The surface this nanobody covered ran from a group of beta strands, with an exposed phenylalanine among them, across a short loop and onto the neighboring helices. It belonged to a PqqD family protein from Candidatus Schekmanbacteria, and the sequence may represent just one domain.

The target sequence was: MEKTEEKKERFVFKDLGDELLIYDSQSDNAHFLNGTAKLVFELIQKNCSFDEIEEEIRKKFKVSDDKNVASEIKKTCEDLKTKGLL

The starting nanobody was: DVQLVESGGGLVQAGGSLRLSCAASGFTFSDYAMYWGRQAPGKGREWVSGISASGSYAAYASSVKGRFTISRDNAKNTLYLQMNNLKPEDTALYYCVKPANGLSPPGQNDPDYDYWGQGTQVTVSS

In silico complex, binder last:
């Protein structure tokens, strides 16, 4: 009996430019990530370190040194985990 | 303060239609994707539909695709759900949902979690 290996893509991504759509076929829902959450998500998928993610966020959004970007990245990561995306 | 006020619910016979509205205030509506969720009696909340910030792209749960249409009017800060060919299993409290915004530029005070309105009841009789 031949085993059928179904290629199941749990997540379907659509790049909307300023946003990223993630459809989760397991839970049958979708998430629209804004530009900052999109960048964090994409960098995590590339195995970037937390420090690398912070550096890229500061570059793209011209964040001053006295802002607490690390705290905001942690909050974004927790939201993504709660939604099952990490 | 974020406020989401749903309206347009009611009692309708199977096969009928309703249009829900959600008046949004307390945030820059056009910056956020928005969602409709629902909660049937004795069940957890479920995602129904979502629409991008500009309104250019919409997504639907499989159970409502082809029957429901999400739309938005960013000039009126209002989200809509046109529900056609309603079925008894669509009976639920329907919520407008503002998603958590990801990392925002410093100085913006967005909540870390999704905000759900109080909901509007939709009841579909056979």
């Amino acid at each position: 009996m031949e085993k059928t290996e179904e290629k199941k893509e749990r997540f379907v991504f659509k790049d909307l430019g300023d946003e990223l759509l993630i459809y989760d076929s397991q839970s049958d829902n979708a998430h629209f990530l804004n530009g900052t959450a999109k960048l964090v998500f994409e960098l995590i998928q590339k195995n970037c370190s937390f420090d690398e993610i912070e550096e890229e966020i500061r570059k793209k959004f011209k964040v001053s040194d006295d802002k607490n970007v690390a705290s905001e990245i942690k909050k974004t990561c927790e939201d993504l985990k709660t939604k099952g995306l990490l | 303060d974020v406020q989401l006020v749903e309206s347009g619910g009611g009692l309708v016979q199977a096969g009928g239609s309703l249009r829900l509205s959600c008046a949004a205030s307390g945030f820059t509506f056009s910056d956020y994707a928005m969602y409709w969720g629902r909660q049937a009696p004795g069940k957890g909340r479920e995602w129904v539909s979502g629409i991008s910030a500009s309104g250019s792209y919409a997504a639907y749960a499989s159970s409502v695709k082809g029957r429901f249409t999400i739309s938005r009017d960013n000039a009126k800060n209002t989200l809509y759900l046109q529900m056609n060919n309603l079925k008894p299993e669509d009976t639920a409290l329907y919520y407008c949902v503002k998603p958590a915004n990801g990392l925002s530029p410093p100085g913006q005070n967005d909540p870390d979690y999704d905000y759900w309105g109080q909901g509007t009841q939709v009841t579909v009789s056979s």

Every structure and every change in binding came from computation, and none was measured. Numbering runs sequentially along each chain, without an antibody scheme.

At the start, the binder's Ala33, Tyr35 and Ser52 gathered around the target's Phe32. Its framework lay against target residues 28 to 30, and its third binding loop, CDR3, reached toward the helices. Each trial modified the best design so far, the current lead.

The first trial combined Ala33→Val, Tyr57→Val, Ala59→Trp and Leu103→Asn. Ala33 had rested on the target's Phe32, Tyr57 on Lys14, Leu16 and Leu21, and Leu103 on Thr36 and Glu72, while Ala59 grazed Ala30 and Phe32. The variant was predicted to bind far more weakly. It had no reliable pose, so crowding near Phe32 and lost hydrophobic packing remained only possible explanations.

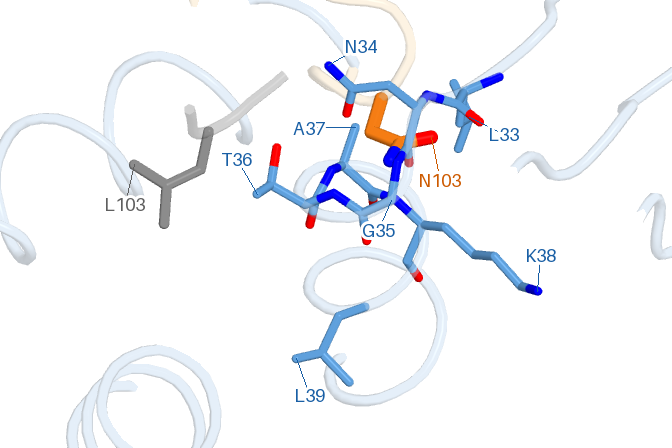
Leu103→Asn near target Asn34, Thr36 and Ala37, with the variant laid onto the earlier pose, the old side chain gray, the new one orange and target residues blue. Throughout, dashed lines are the polar contacts of just the one model drawn; the text counts only contacts that most of the models share.

The second trial made one CDR3 replacement, Asp112→Tyr, where the aspartate had only brushed the target's Lys75. Predicted binding improved, and this became the current lead. The tyrosine packed against Lys75, probably gaining from the contact an aromatic ring can make with lysine's long hydrocarbon stem.

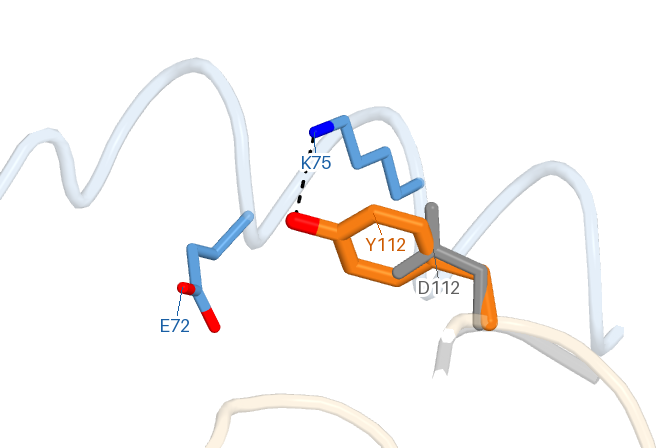
Asp112→Tyr with target Glu72 and Lys75.

Next came Pro99→Arg, Asn101→Tyr, Ser104→Ile and Pro105→Leu together. Pro99 had made no lasting contact, Asn101 had hydrogen-bonded to the target's Asn34, the backbone of Ser104 had bonded to Glu72, and Pro105 had grazed Lys67. The set was predicted to stabilize the complex and was carried forward.

Arg99 now hydrogen-bonded to the target's Asn29 and the backbone of Ala30. Tyr101 bonded to His31 and packed against His31, Leu33 and Lys83, while the binder's Asp114 gained a salt bridge to Lys83. Ile104 and Leu105 had no steady partners. The longer side chains at 99 and 101 plausibly tied the loop to the strands, though this trial could not apportion credit.

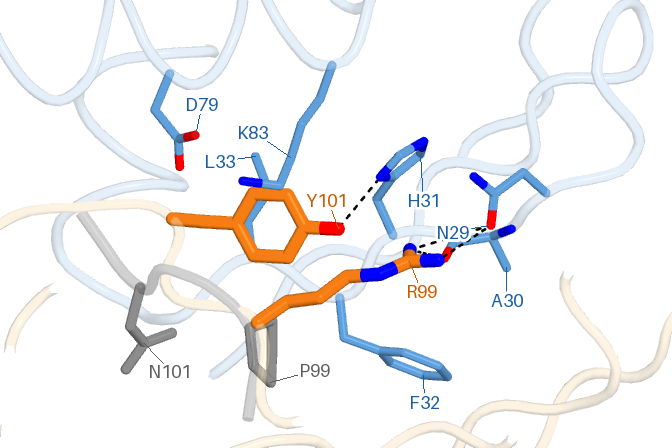
Asn101→Tyr and Pro99→Arg with target Asn29, Ala30, His31, Leu33 and Lys83.

Ser30→Asp altered a CDR1 residue that had no steady contact with the target. Predicted binding was unchanged, and the serine stayed. The aspartate found no partner either, so its charge presumably lay too far away to matter.

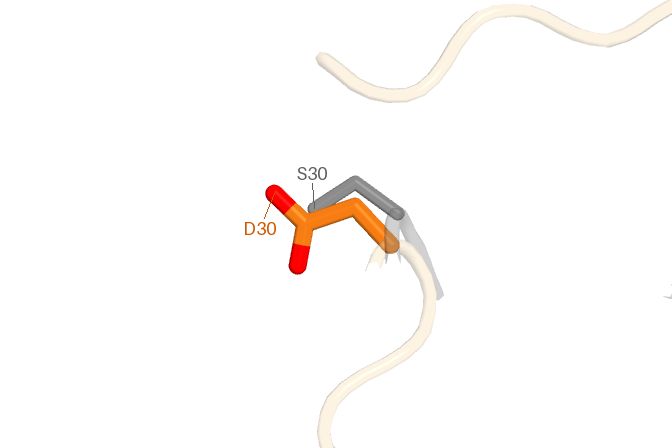
Ser30→Asp, with no target residue close enough to be drawn.

The fifth trial, Tyr101→Asp, replaced the ring lying against the target's His31, Leu33 and Lys83. The result was a large predicted loss. Asp101 made only a backbone hydrogen bond to Asn34, and the binder's Asp114 lost its salt bridge. A short, charged side chain apparently could not cover the partly hydrophobic patch that tyrosine had occupied.

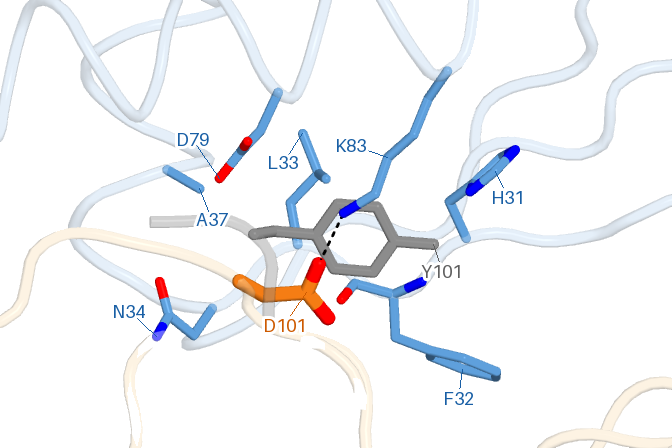
Tyr101→Asp with target His31, Leu33, Asn34 and Lys83.

Pro106→Tyr changed a residue in light contact with the target's Phe61, Lys62 and Lys67. This variant was predicted to bind more weakly and was set aside. Tyr106 packed on Lys62 and bonded to its backbone, but the binder's Arg99 lost its bonds to Asn29 and Ala30. Proline restricts the backbone, so removing it may have disturbed the loop well beyond this position.

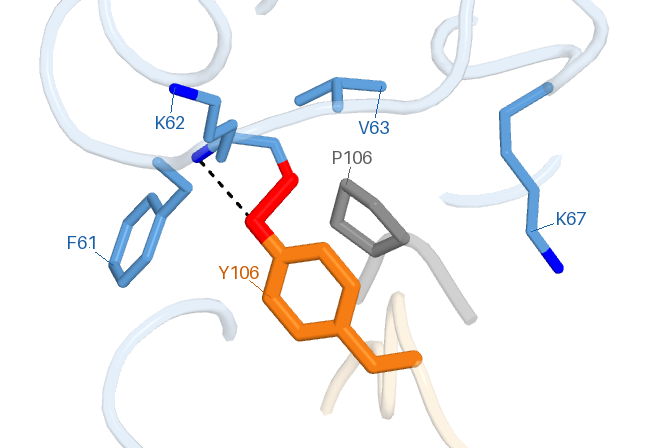
Pro106→Tyr with target Phe61, Lys62, Val63 and Lys67.

The seventh trial joined Ala33→Pro, Tyr101→Asn, Leu103→Phe and Pro106→Val. On the target, Ala33 had touched Phe32; Tyr101 had covered His31, Leu33 and Lys83; Leu103 had met Thr36, Val40, Glu72 and Thr76; and Pro106 had lain loosely near Phe61. Predicted binding was reduced. Pro33 still touched Phe32 and Phe103 packed among the helices, but Asn101 shifted to Asn34 and Val106 only skimmed Lys67. Losing the tyrosine was a likely contributor, though no replacement was isolated.

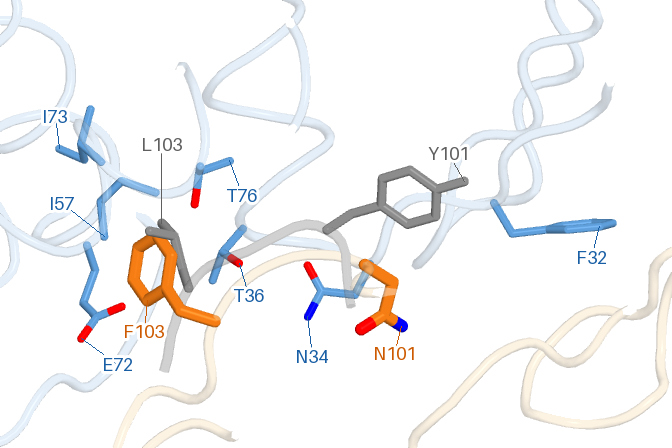
Leu103→Phe and Tyr101→Asn with target Asn34, Thr36, Ile57, Glu72 and Ile73.

Asn109→Asp was then paired with Tyr112→Asp. Asn109 had no regular partner, and Tyr112 had rested on the target's Lys75. The pair brought a predicted gain and became the current lead. Asp112 formed a salt bridge with Lys75, despite sitting near the like charges of Glu72 and Asp79, while Asp109 made no steady contact.

Position 112 had thus returned to its starting residue. The remodelled loop may have placed aspartate better than before, although an indirect contribution from Asp109 could not be excluded.

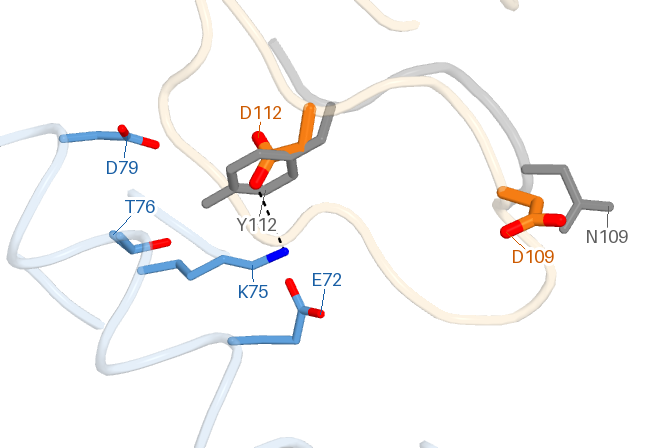
Tyr112→Asp and Asn109→Asp with target Glu72, Lys75 and Asp79.

The ninth trial combined Ala53→Leu with Tyr101→Thr. Ala53 had bonded through its backbone to the target's Glu19, and Tyr101 still covered His31, Leu33 and Lys83. They were predicted to destabilize the complex greatly. Leu53 kept the backbone bond and added packing on Glu19, whereas Thr101 only grazed its surroundings. That contrast pointed to position 101 as the likelier cause.

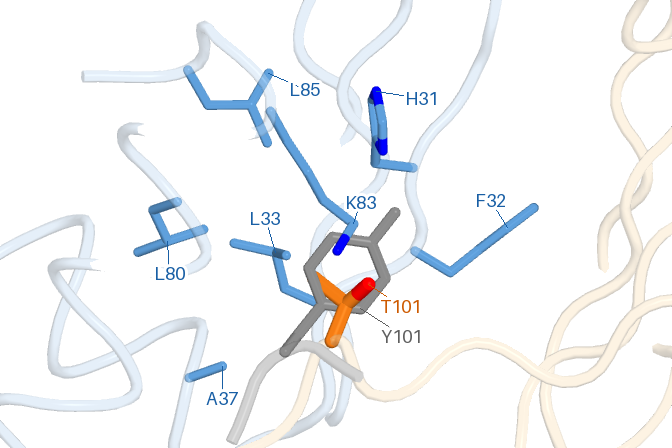
Tyr101→Thr with target His31, Phe32, Leu33, Ala37 and Lys83.

Pro106→Val was tried alone, in a lead whose proline packed on the target's Phe61. Predicted binding was sharply reduced. Valine touched Lys62 instead, and the binder's Arg99 and Ala100 lost bonds to Asn29 and Lys83, respectively. As with tyrosine here, the distant changes suggested that proline helped set the shape of the loop.

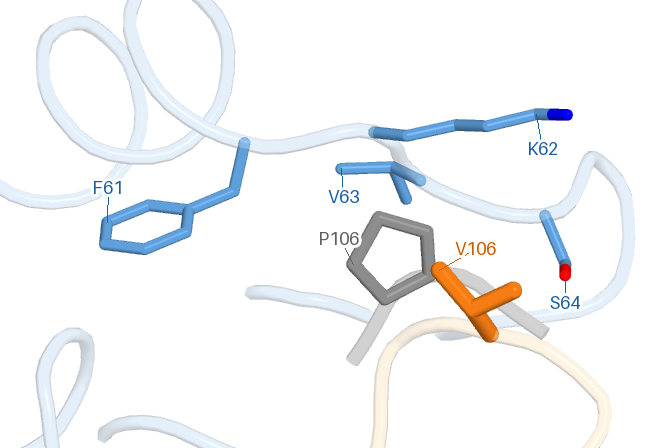
Pro106→Val with target Phe61, Lys62 and Val63.

The eleventh trial brought together Tyr35→Trp, Gly50→Glu, Leu105→Ile and Pro106→Tyr. Tyr35 had packed on the target's Phe32 and bonded to its backbone, and Gly50 had lain just beside it. Leu105 and Pro106 had touched Val63 and Phe61. A large predicted loss followed, and no dependable pose emerged. Added bulk and charge near Phe32 might have compounded the removal of proline, but there were no contacts to confirm this.

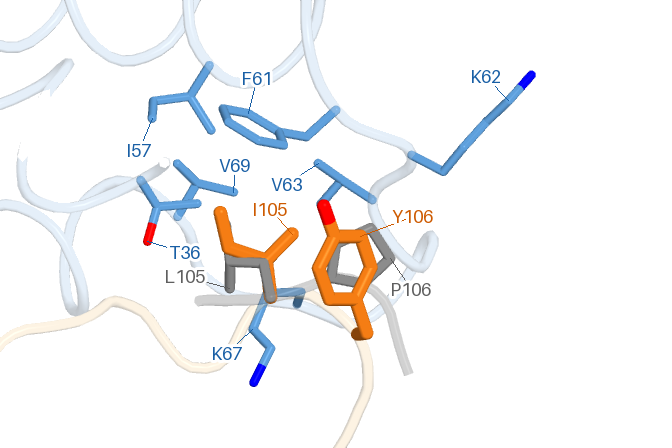
Leu105→Ile and Pro106→Tyr with target Ile57, Phe61, Lys62 and Val63.

Leu103→Lys and Ile104→Val came next. Leu103 had packed on the target's Thr36, Ile57 and Glu72, while Ile104 had touched Asn34 and bonded through its backbone to Thr36. Predicted binding was essentially unchanged, so the current lead stood. Lys103 packed on Glu72, and Val104 kept backbone bonding to Thr36. Such bonds need no particular side chain, which may explain some of the tolerance.

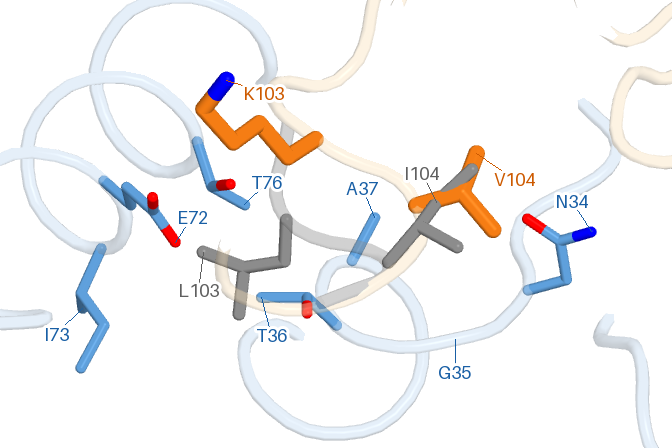
Leu103→Lys and Ile104→Val with target Asn34, Thr36, Glu72 and Thr76.

Tyr101→Asn, on its own, put the starting residue back in place of the ring against the target's His31, Leu33 and Lys83. The variant was predicted to bind much more weakly. Asn101 turned to Asn34 and left that patch. Since a neutral residue fared poorly just as aspartate had, the missing ring seemed a better explanation than charge.

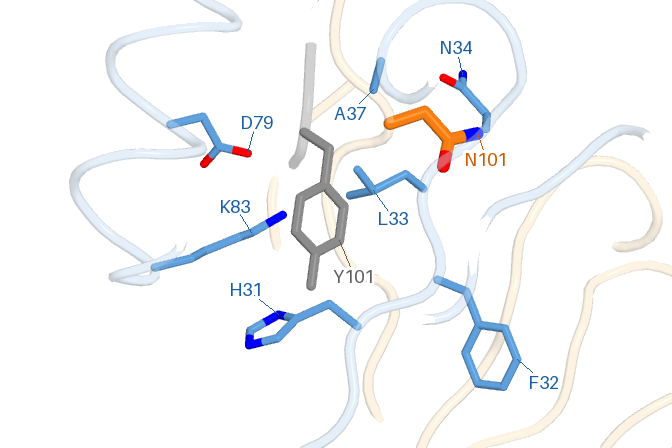
Tyr101→Asn with target His31, Leu33, Asn34 and Lys83.

In CDR2, Tyr57→Trp enlarged a ring lying on the target's Lys14, Leu16, Leu21 and Phe32. There was no appreciable predicted change, and tyrosine was retained. Tryptophan touched the same residues, suggesting that this hydrophobic surface accepted either ring but offered nothing extra to the larger one.

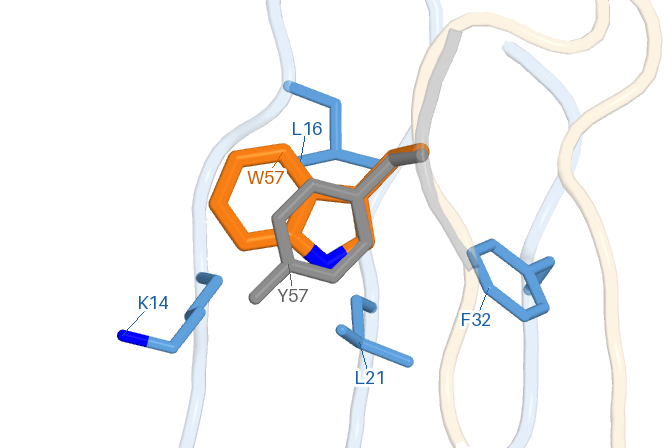
Tyr57→Trp with target Lys14, Leu16, Leu21 and Phe32.

The fifteenth trial made Tyr35→Thr, Ser52→Arg, Leu103→His and Leu105→Asn. Tyr35 and Ser52 had both touched the target's Phe32, Leu103 had met Thr36, Ile57 and Glu72, and Leu105 had rested on Val63. Together they were predicted to destabilize the complex. Arg52 gained a salt bridge to Glu19, His103 bonded to Glu72 and Asn105 touched Phe61. Thr35, however, no longer reached the target, and the binder's Arg99 lost its bonds to the strand. The new polar contacts apparently did not repay those losses.

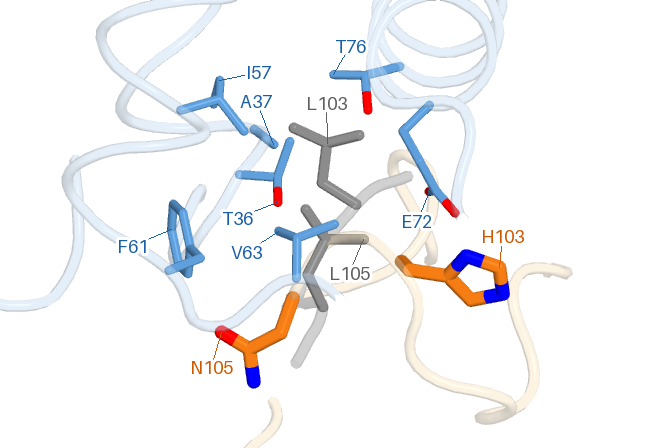
Leu103→His and Leu105→Asn with target Thr36, Ile57, Phe61, Val63 and Glu72.

Arg99→Lys exchanged a residue that bonded to the target's Asn29 and Ala30 and packed on Lys83. Predicted binding stayed about the same, and arginine remained. Lysine preserved the hydrogen bonds, so a long side chain with a donor at its tip seemed sufficient.

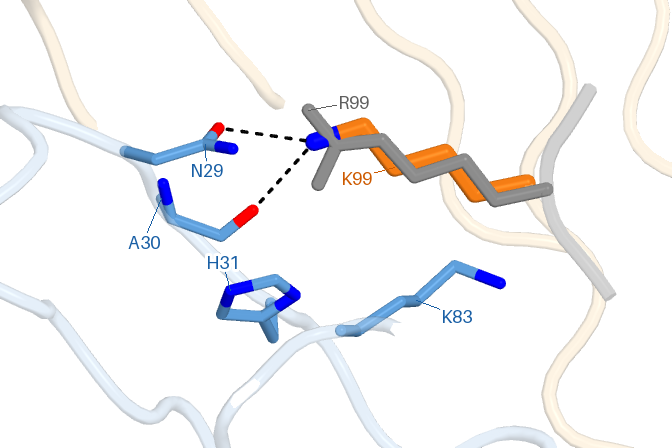
Arg99→Lys with target Asn29, Ala30, His31 and Lys83.

Ile51→Asn accompanied Leu103→Tyr in the following trial. Ile51 had scarcely touched the target's Phe32, while Leu103 had packed on Thr36, Ile57 and Glu72. The outcome was a predicted loss. Asn51 remained marginal, Tyr103 only brushed the helices, and the binder's Arg99 again lost its bonds to the strand. Tyrosine may have fitted poorly, or asparagine may have unsettled the nanobody's own packing; the trial could not distinguish the two.

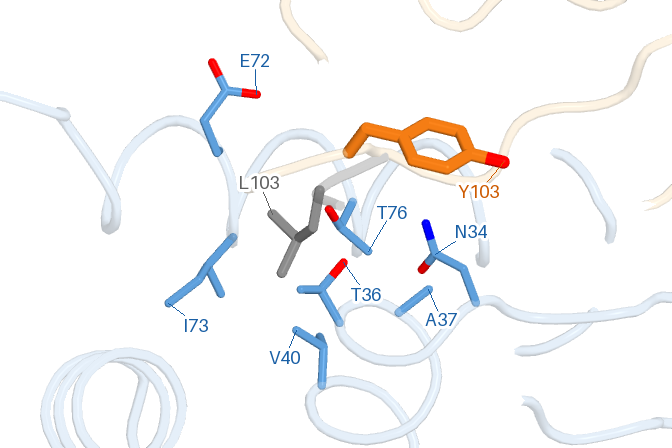
Leu103→Tyr with target Asn34, Thr36, Glu72 and Thr76.

Tyr101→Thr was then made alone, replacing the ring on the target's His31, Leu33 and Lys83. Predicted binding was greatly reduced. Threonine packed only on Asn34, apparently too short to span the patch. This replacement was therefore enough by itself to produce a large predicted loss like that of the ninth trial.

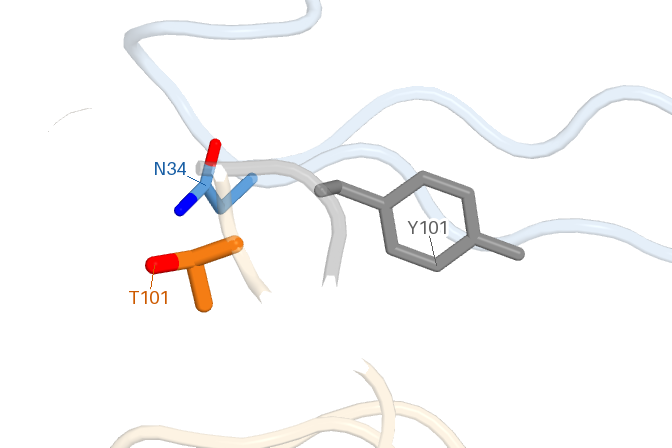
Tyr101→Thr with target Asn34, the old binder laid onto the new pose.

The best design overall was the one from the eighth trial. It carried Pro99→Arg, Asn101→Tyr, Ser104→Ile, Pro105→Leu and Asn109→Asp, had a confidently modelled interface, and was predicted to bind far more tightly than the starting nanobody.

Its sequence was: DVQLVESGGGLVQAGGSLRLSCAASGFTFSDYAMYWGRQAPGKGREWVSGISASGSYAAYASSVKGRFTISRDNAKNTLYLQMNNLKPEDTALYYCVKRAYGLILPGQDDPDYDYWGQGTQVTVSS

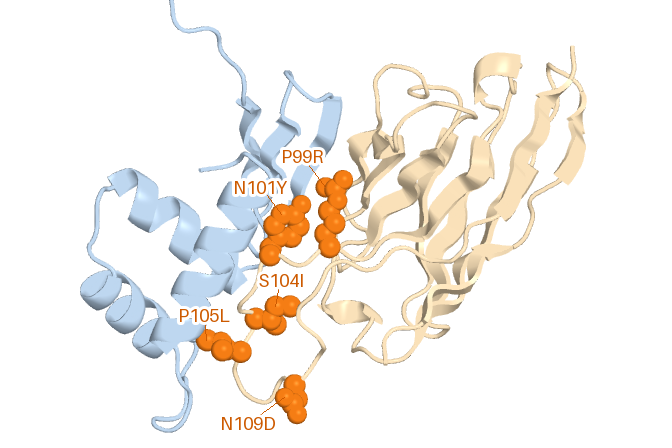
The final complex, with the target pale blue, the binder pale orange and the side chains that differ from the start as orange spheres.

On the strands, the predictions favored keeping the binder's Tyr35 and the small residues at 33, 50, 52 and 59 around the target's Phe32, although these were changed only in combinations. An aromatic ring at binder position 57, tyrosine or tryptophan, suited the target's Leu16 and Leu21. The framework's Trp47 and Ser62 held the region around target Asp28 but were never varied.

In CDR3, the clearest preferences were tyrosine at 101, covering the target's His31, Leu33 and Lys83, and proline at 106 beside Phe61. Arginine or lysine served at 99 to reach Asn29 and Ala30. Positions 103 and 104 allowed some variation, and aspartates at 112 and 114 paired with the target's Lys75 and Lys83. The predictions argued against short polar residues at 101, against replacing Pro106, and against gaining a local contact at the cost of the loop's hold on the strands.